The patch of sulfur reduction protein DsrE covered by this binder is a largely hydrophobic helical surface, rich in methionine and alanine and bordered by loops carrying acidic side chains. The binder, a 93-residue miniprotein, lays its third helix across it.

Target: MADSEGKRVLVVQTSGVDRPRRTYAPIFYAMTAAAMEMEVLLWFTMEGTSQLIHGEAEKIELEPGSGVTLKTMIERAMDAGVQFSVCQQSMALFNVEPKDIIENVKILGAASIIDLTLDYDVVMYF

Starting binder: GYDEPERRLERLVREARRVSGRLYRRALRLLRSYRVRREIYIYRDPAEIRGNPRLSERSKRRLIDIAVWMFEVVVKGIPSQIREVRREMRRLS

The two are predicted to dock like this:
């Protein structure tokens, strides 16, 4: 029996580009869960919202001097089937408009997140 | 494949040792970090994945691909990291 297959995982990222060393692990775990045939939603809230603003992820190298950035990792996770979302309330708090957010990101409000935690098998907070 | 960046880092350690203790320790840290990450991503993680009977063959391939990609990112950083240490060595000489 494939215990992980079809399980639903919610990954919550609260840290933003102001803490570059904290940016990539949630994406890595989301990609890992997707590789294990789980349904994965990655939700950015608080300062984490900044990672999804146009131009911001490109500024963070995953390894110094590599030329490989957080944007590359985000793209790879999206290609792996990870769904990306951002907190509506955090956008408002930080004066971020929908046009500022990269493509393929769903905007979700606080009620949606509370509801989602009831429906997910695994929830990981970062 | 992954022996050549290690040999370059070993050479950097020997060069840095002749210049300063600080640069020696910096070069040694790069070499040690490279070896540890190679061991994890290329050998330990894949062996763990391959040996897990709860994973489908598709999942094993995808997970190993992620591990290898993570290490390839490390490899891509090595030339620049070596150049930075060598730049510092030239300033002190």
């Amino acid at each position: 029996m494939a215990d992980s297959e079809g399980k639903r995982v919610l990954v919550v990222q609260t840290s933003g580009v102001d803490r570059p060393r904290r940016t990539y692990a949630p994406i890595f775990y989301a990609m890992t869960a997707a590789a294990m045939e789980m349904e994965v939603l990655l939700w950015f809230t608080m300062e984490g919202t900044s990672q999804l603003i146009h131009g911001e992820a490109e500024k963070i190298e995953l390894e110094p001097g590599s030329g490989v950035t957080l944007k590359t990792m985000i793209e790879r996770a999206m290609d792996a089937g990870v769904q990306f979302s951002v907190c509506q309330q955090s956008m408002a708090l930080f004066n971020v408009e929908p046009k500022d957010i990269i493509e393929n990101v769903k905007i979700l409000g606080a009620a949606s997140i509370i509801d989602l935690t009831l429906d997910y098998d695994v929830v990981m907070y970062f | 494949g992954y022996d050549e960046p290690e040999r370059r880092l070993e050479r950097l350690v020997r060069e840095a040792r002749r210049v300063s203790g600080r640069l020696y320790r910096r070069a040694l840290r790069l070499l040690r970090s490279y070896r540890v990450r190679r061991e994890i991503y290329i050998y330990r993680d894949p062996a763990e994945i391959r040996g897990n009977p709860r994973l489908s063959e598709r999942s094993k391939r995808r997970l190993i691909d992620i591990a290898v990609w993570m290490f390839e990112v490390v490899v891509k950083g090595i030339p620049s990291q070596i150049r930075e240490v060598r730049r510092e060595m030239r300033r002190l000489s």

All structures and binding effects described here are computed predictions rather than measurements. Each mutant is built on the running best and compared with it. Substitutions are always in the binder, and target residues are marked as such.

Binder Arg62 hydrogen-bonds to the backbone of target Ala34 and Ala80, while Leu63 rests against target Thr32, Ala35 and Met36. What effect do p.Arg62Ala and p.Leu63Ala have on binding?

Prediction: Binding suffers badly. The hydrogen bonds vanish, and both alanines reach only target Ala35. Losing polar anchoring and hydrophobic contact together probably explains the drop.

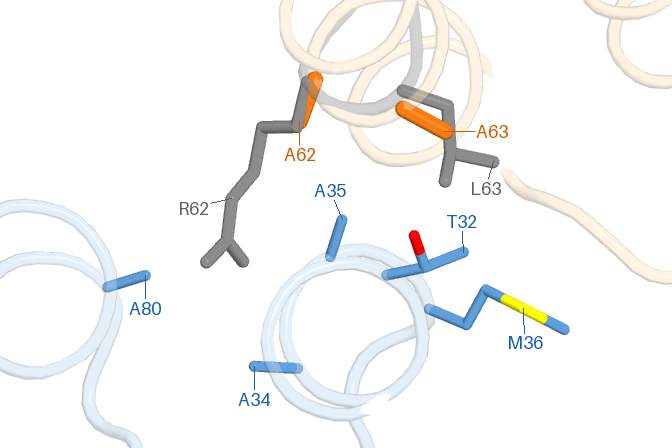
p.Arg62Ala and p.Leu63Ala by target Thr32, Ala34, Ala35, Met36 and Ala80, with old side chains gray, new ones orange and target residues blue. Throughout, dashed lines are the polar contacts of just the one model drawn; the description keeps to bonds found in a majority of the models.

Tyr41 has no lasting target contact, and Met70 leans on target Phe28. Do p.Tyr41Leu and p.Met70Arg weaken or strengthen the grip?

Prediction: They strengthen it, and this mutant becomes the running best. Arg70 still meets target Phe28, plausibly through its hydrocarbon stem, while Leu41 stays off the target. The contacts do not explain the gain.

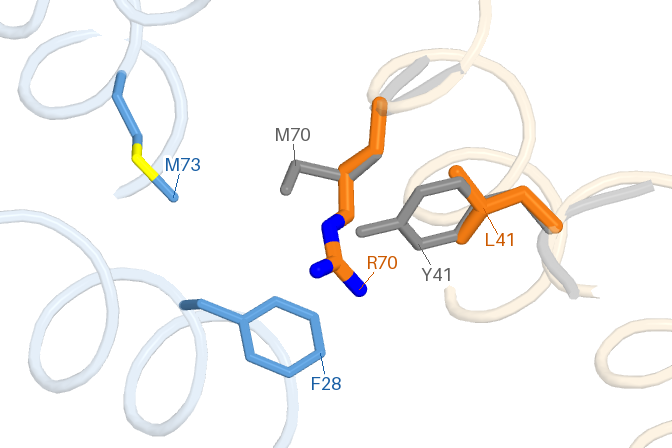
p.Met70Arg and p.Tyr41Leu, with target Phe28 and Met73.

Leu55, in a binder loop, shares target Met36 with Leu63. True or false: p.Leu55Tyr with p.Leu63Arg makes a weaker binder?

Prediction: True, much weaker. No reliable bound arrangement emerges. A charge at position 63 may be hard to accommodate on this mostly nonpolar patch, though the tyrosine could contribute.

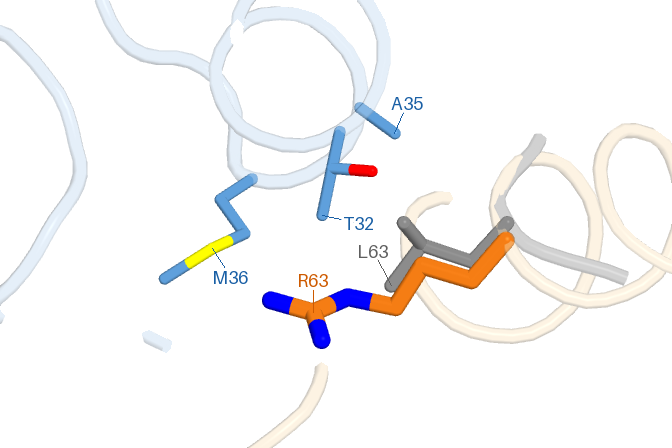
p.Leu63Arg, with target Thr32, Ala35 and Met36.

Arg37, in the second helix, forms a salt bridge with target Glu63, and Leu63 covers target Thr32, Ala35 and Met36. How do p.Arg37Pro and p.Leu63Tyr affect the bound state?

Prediction: It is greatly destabilised, and the binder's placement is again uncertain. Proline cannot form the salt bridge and may disturb its helix, while tyrosine may be too bulky for leucine's place.

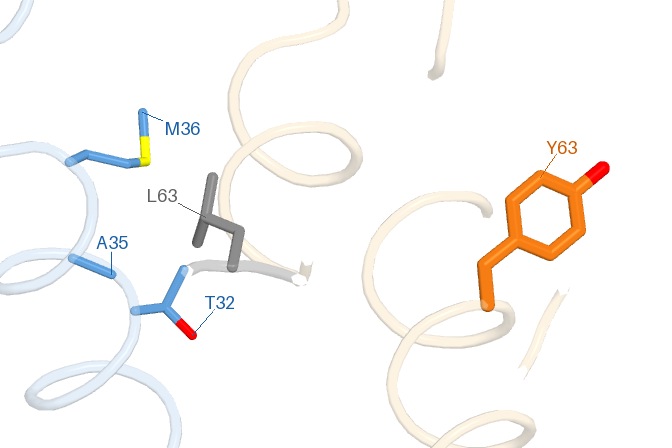
p.Leu63Tyr laid onto the earlier design's pose, with target Thr32, Ala35 and Met36.

Arg62 bonds to the target backbone, and Arg70 lies against target Phe28. What do p.Arg62Ile and p.Arg70Phe do to binding?

Prediction: Binding suffers heavily. Phe70 touches target Phe28 and Met73, but Ile62 keeps only a contact with target Ala35, and binder Ser56 loses its hydrogen bond to target Glu37. Extra hydrophobic contact apparently cannot replace the polar links.

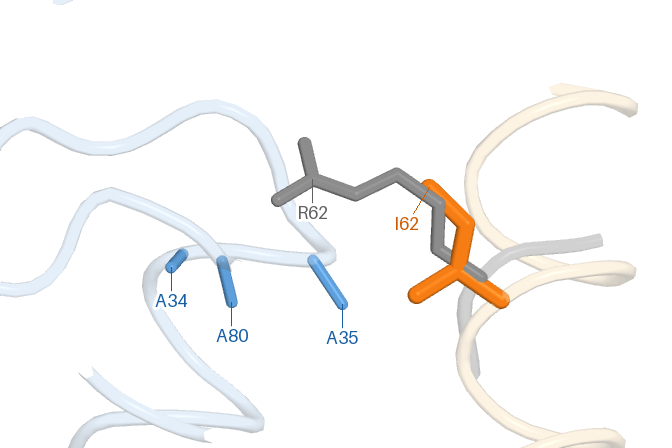
p.Arg62Ile, with target Ala34, Ala35 and Ala80.

Asp65 pairs with target Arg76, and Ile66 sits against target Phe28 and Met31. Do p.Asp65Tyr and p.Ile66Phe loosen or tighten the grip?

Prediction: They loosen it. Tyr65 only grazes target Arg76, Phe66 keeps isoleucine's partners, and binder Trp69 leaves target Leu62. The lost salt bridge or crowding by the new rings could be responsible.

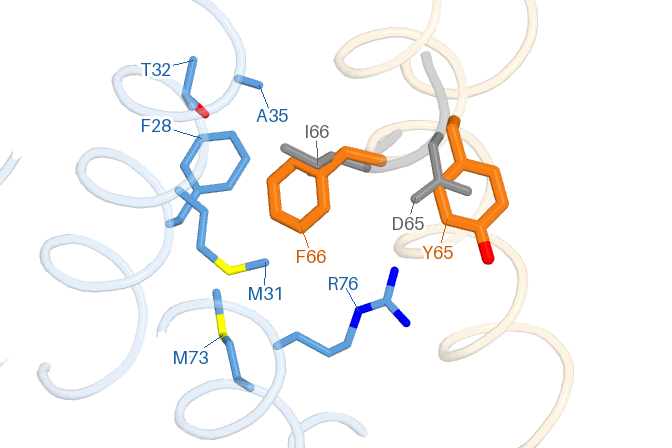
p.Ile66Phe and p.Asp65Tyr, with target Phe28, Met31, Thr32, Ala35, Met73 and Arg76.

Ser59 hydrogen-bonds to the backbone of target Ala35, and Val74 brushes target Glu63. True or false: p.Ser59Ile with p.Val74Tyr weakens binding?

Prediction: True. Ile59 meets target Met36 and Glu37, and Tyr74 meets target Glu63. However, serine's hydrogen bond is gone, binder Leu55 and Ser56 lose their contacts, and Arg62 changes partners. The larger side chain at 59 may disrupt its neighbours.

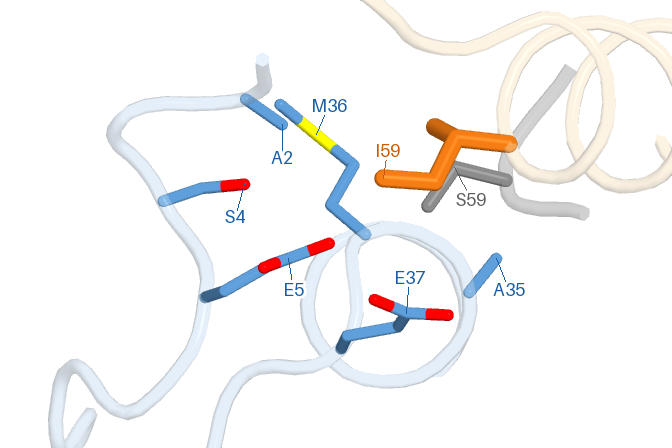
p.Ser59Ile, with target Ala2, Ser4, Glu5, Ala35, Met36 and Glu37.

Neither Asp45, in the second helix, nor Ile78, in the third, touches the target consistently. How would you characterise the impact of p.Asp45Val and p.Ile78Ala on the bound state?

Prediction: It is stabilised, making this the new running best. Neither replacement engages the target, so any benefit is presumably indirect, perhaps through the binder's own fold.

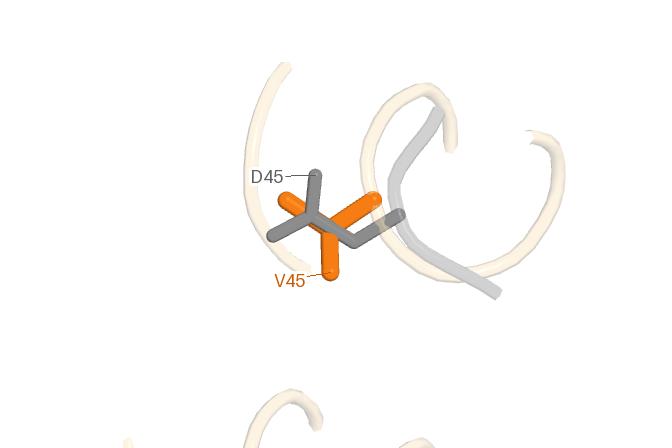
p.Asp45Val, with no target residue close enough to draw.

Val73 contacts target Val68, and Lys76 lies along target Ser66. How does binding respond to p.Val73Ala and p.Lys76Leu?

Prediction: Binding suffers. Both contacts survive, and Ala73 also meets target Glu63. But binder Arg70 abandons target Phe28 for Glu63, and Gln81 loses its hydrogen bonds to target Glu63 and Pro64, suggesting a less favourable seating against this loop.

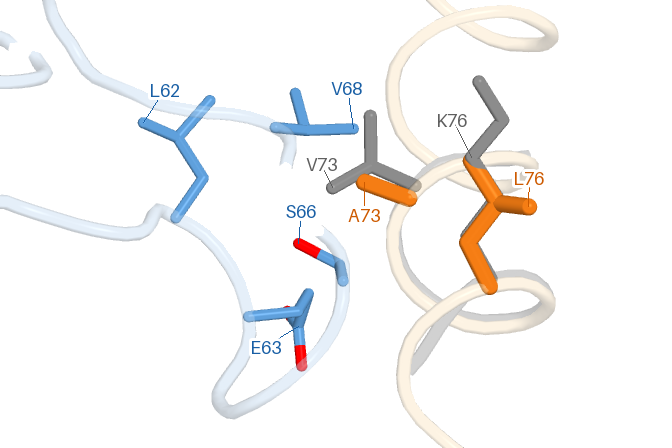
p.Val73Ala and p.Lys76Leu, with target Leu62, Glu63, Ser66 and Val68.

Gly1, at the binder's tip, and Arg38, in its second helix, make no persistent target contact. Do p.Gly1Asn and p.Arg38Tyr weaken or strengthen the grip?

Prediction: Neither, the grip is essentially unchanged, and the running best stays. Both new residues remain outside the interface, which probably explains the tolerance.

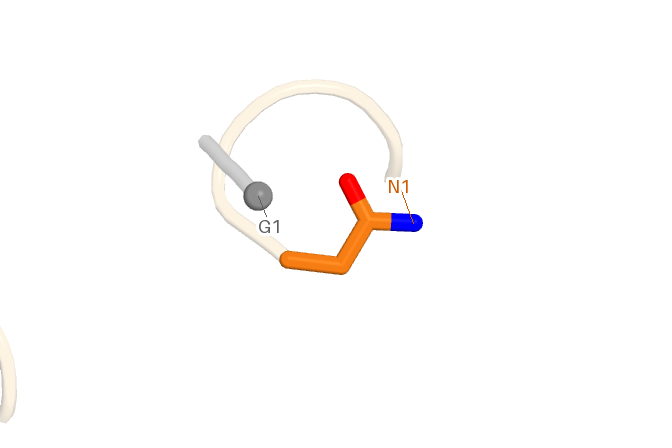
p.Gly1Asn, with no target residue within drawing range.

Ile40 has no regular partner on the target, while Arg70 touches target Phe28. True or false: p.Ile40Arg with p.Arg70Met makes a weaker binder?

Prediction: False, binding barely shifts, and the mutant is not carried forward. Arg40 stays clear of the target, and Met70 keeps target Phe28. A long, flexible side chain seems sufficient at 70, charged or not, so the earlier gain cannot simply be credited to arginine.

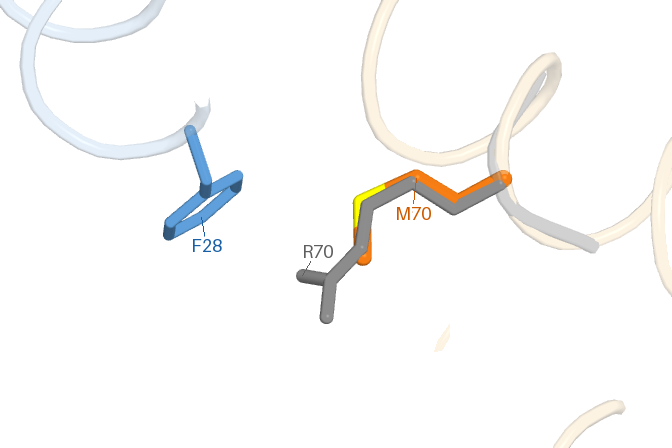
p.Arg70Met, with target Phe28.

Arg62 bonds to target Ala34 and Ala80, and Gln81 to target Glu63 and the backbone of Pro64. What becomes of the bound state with p.Arg62Gln and p.Gln81Ile?

Prediction: It is strongly destabilised. Gln62 bonds to the backbone of target Ala35 instead, Ile81 disengages, and binder Arg58 loses its salt bridge to target Glu37. Glutamine probably lacks arginine's reach, and isoleucine's side chain cannot hydrogen-bond.

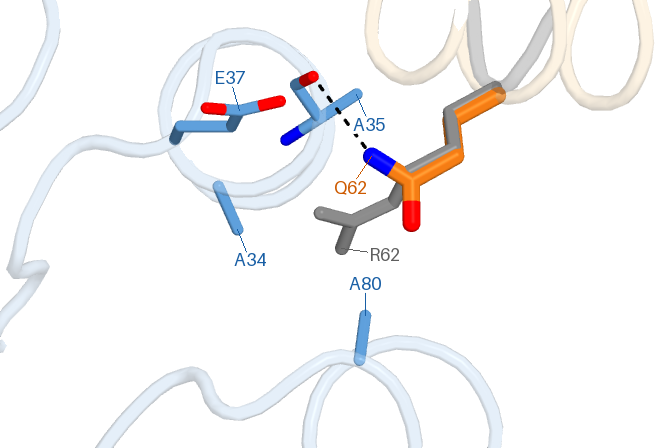
p.Arg62Gln, with target Ala34, Ala35, Glu37 and Ala80.

Arg70 rests on target Phe28, and Lys76 on target Ser66. What is the effect of p.Arg70Pro and p.Lys76Arg on binding?

Prediction: Binding declines. Binder Arg76 adds a contact with target Val68, but Pro70 no longer holds the target. Proline also lacks the backbone hydrogen that a helix needs, making it a plausible cause.

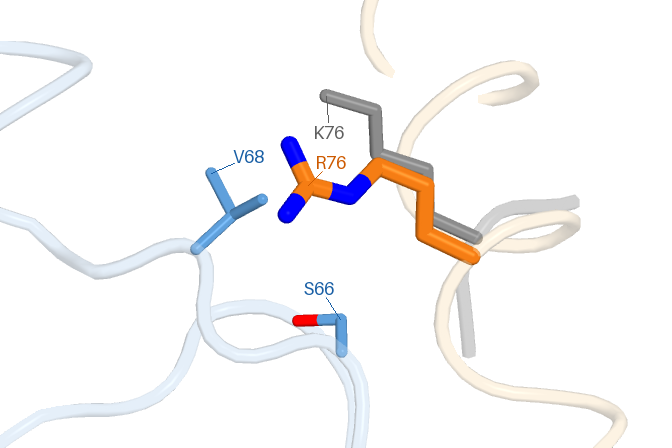
p.Lys76Arg, with target Ser66 and Val68.

Unlike Arg70, with its contact to target Phe28, Arg87 sits off the interface. Do p.Arg70Pro and p.Arg87Glu strengthen or weaken the grip?

Prediction: They weaken it. Neither new residue engages the target, and binder Trp69 picks up target Val68 and Thr72, as in the previous mutant. The same result with a different companion substitution points toward the proline.

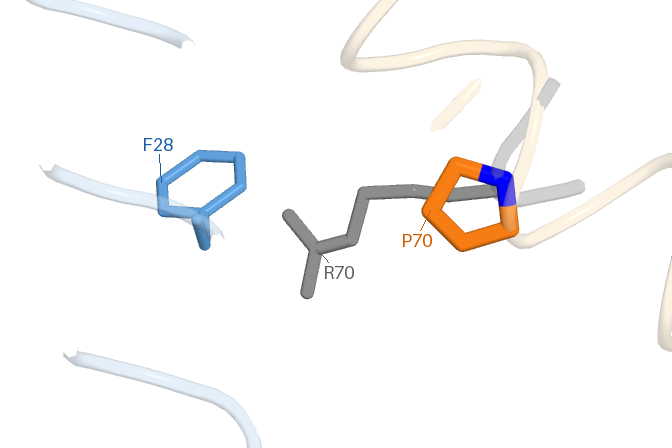
p.Arg70Pro, with target Phe28.

Arg70 and Val73, one helical turn apart, touch target Phe28 and Val68 respectively. True or false: p.Arg70Trp with p.Val73Asn weakens binding?

Prediction: True, by a wide margin. Trp70 leaves target Phe28 for Tyr24, Leu62 and Met73, the last two of which binder Trp69 gives up. Asn73 only skims the target loop. The new ring probably displaces its neighbour, while asparagine is a poor match for a hydrophobic partner.

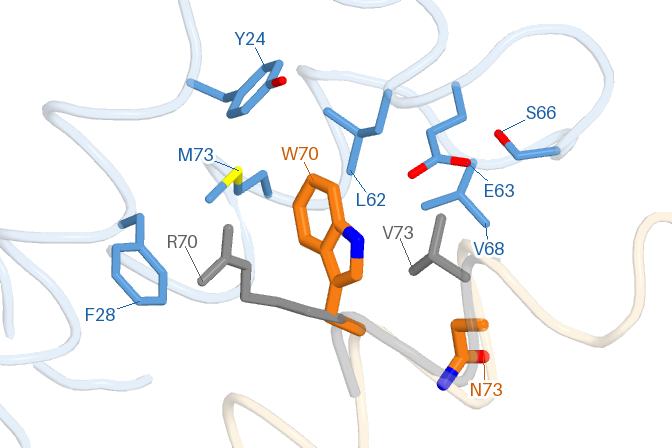
p.Arg70Trp and p.Val73Asn, with target Tyr24, Phe28, Leu62, Glu63, Ser66, Val68 and Met73.

Leu63 spans target Thr32, Ala35 and Met36, and Gly77 lightly touches the target loop from Glu63 to Ser66. How do p.Leu63Thr and p.Gly77Ala affect the bound state?

Prediction: It is destabilised. Thr63 retains only target Ala35, apparently too short to cover the patch. Ala77 presses on target Glu63 and Ser66, while binder Gln81 loses its bond to that glutamate and Arg70 leaves target Phe28.

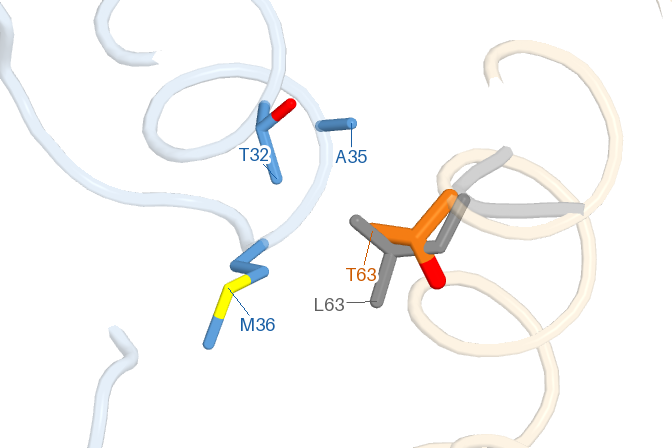
p.Leu63Thr, with target Thr32, Ala35 and Met36.

Arg37 pairs with target Glu63, and Lys76 contacts target Ser66. What do p.Arg37Lys and p.Lys76Phe do to binding?

Prediction: Binding suffers severely. Lys37 preserves the salt bridge and Phe76 adds target Val68, while binder Arg70 swings from target Phe28 to Tyr24 and Glu63. These changes do not readily account for so large a loss.

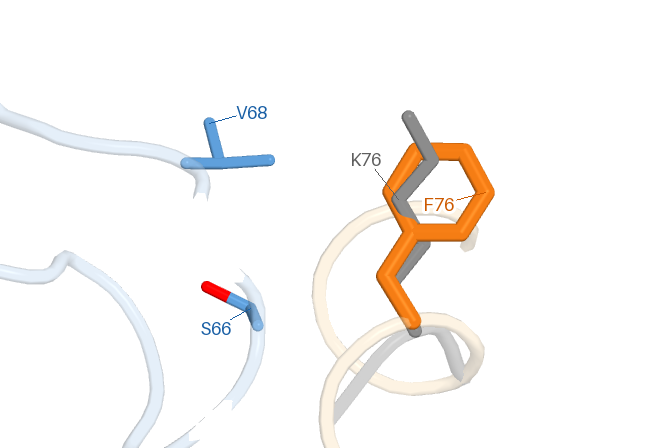
p.Lys76Phe, with target Ser66 and Val68.

Leu55 touches target Met36, and Ser59 bonds to the backbone of target Ala35. Do p.Leu55Arg and p.Ser59Ile tighten or loosen the grip?

Prediction: They loosen it greatly. Arg55 gains salt bridges to target Asp3 and Glu37, and Ile59 meets target Met36 and Glu37. Yet binder Ser56 loses its hydrogen bond, and Arg62 releases target Ala34 and Ala80. The new links seem a poor trade for the original network.

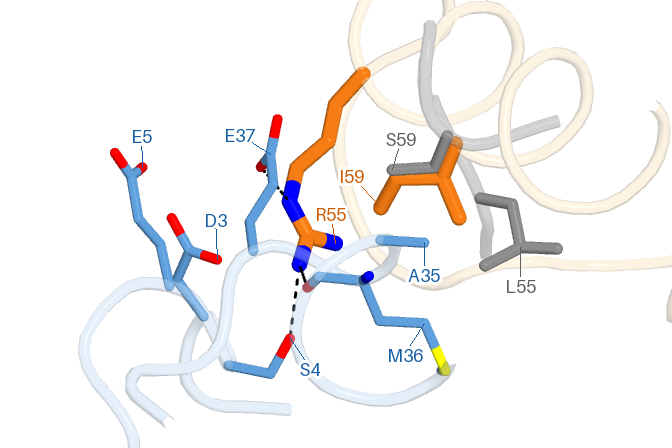
p.Leu55Arg and p.Ser59Ile, with the old binder laid onto the new pose, beside target Asp3, Ser4, Glu5, Ala35, Met36 and Glu37.

Arg58 forms a salt bridge with target Glu37, and Ile66 contacts target Phe28 and Met31. True or false: p.Arg58Tyr with p.Ile66Trp makes a weaker binder?

Prediction: True, far weaker. Tyr58 touches the glutamate but cannot pair with its charge. Trp66 extends to target Met73 and Arg76, while binder Leu63, Trp69 and Arg70 lose target Met36, Met73 and Phe28 respectively. The big ring likely crowds them out.

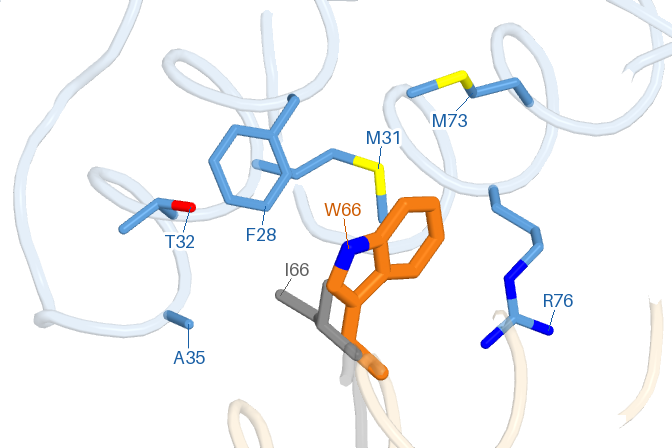
p.Ile66Trp, with target Phe28, Met31, Thr32, Ala35, Met73 and Arg76.

The best design overall carries p.Tyr41Leu, p.Asp45Val, p.Met70Arg and p.Ile78Ala. It is predicted to bind better than the starting binder, with a confidently modelled interface.

Final binder: GYDEPERRLERLVREARRVSGRLYRRALRLLRSYRVRREILIYRVPAEIRGNPRLSERSKRRLIDIAVWRFEVVVKGAPSQIREVRREMRRLS

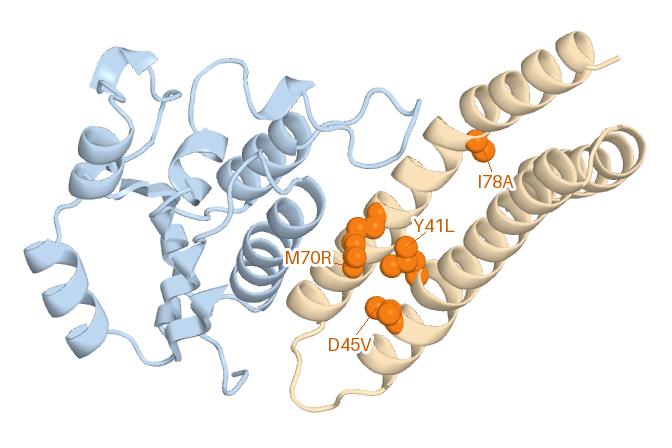
The final complex, with the target pale blue, the binder pale orange and side chains that differ from the start as orange spheres.

So what does this target want? Because substitutions came in pairs, the lessons for individual positions are inferences. The predictions favour medium-sized aliphatic side chains at the centre: binder Leu63 over target Thr32, Ala35 and Met36, Ile66 against target Phe28 and Met31, and Val73 against target Val68. Binder Trp69, never substituted, covers target Leu62, Met73 and Arg76. Position 70 suits a flexible arginine or methionine that reaches target Phe28.

Around that core, the predictions favour keeping Arg62 and the small Ser59 bonded to the target backbone, Leu55 on target Met36, and Lys76 beside target Ser66. Binder Arg37, Ser56, Arg58 and Gln81 supply polar partners for the target's loop glutamates.

The modelled results argue against shrinking or charging position 63, placing aromatic rings at 63, 66 or 70, putting proline in the contact helix, and trading established hydrogen bonds for extra bulk. They favour preserving this interface while exploring positions away from it, where three of the four retained substitutions lie.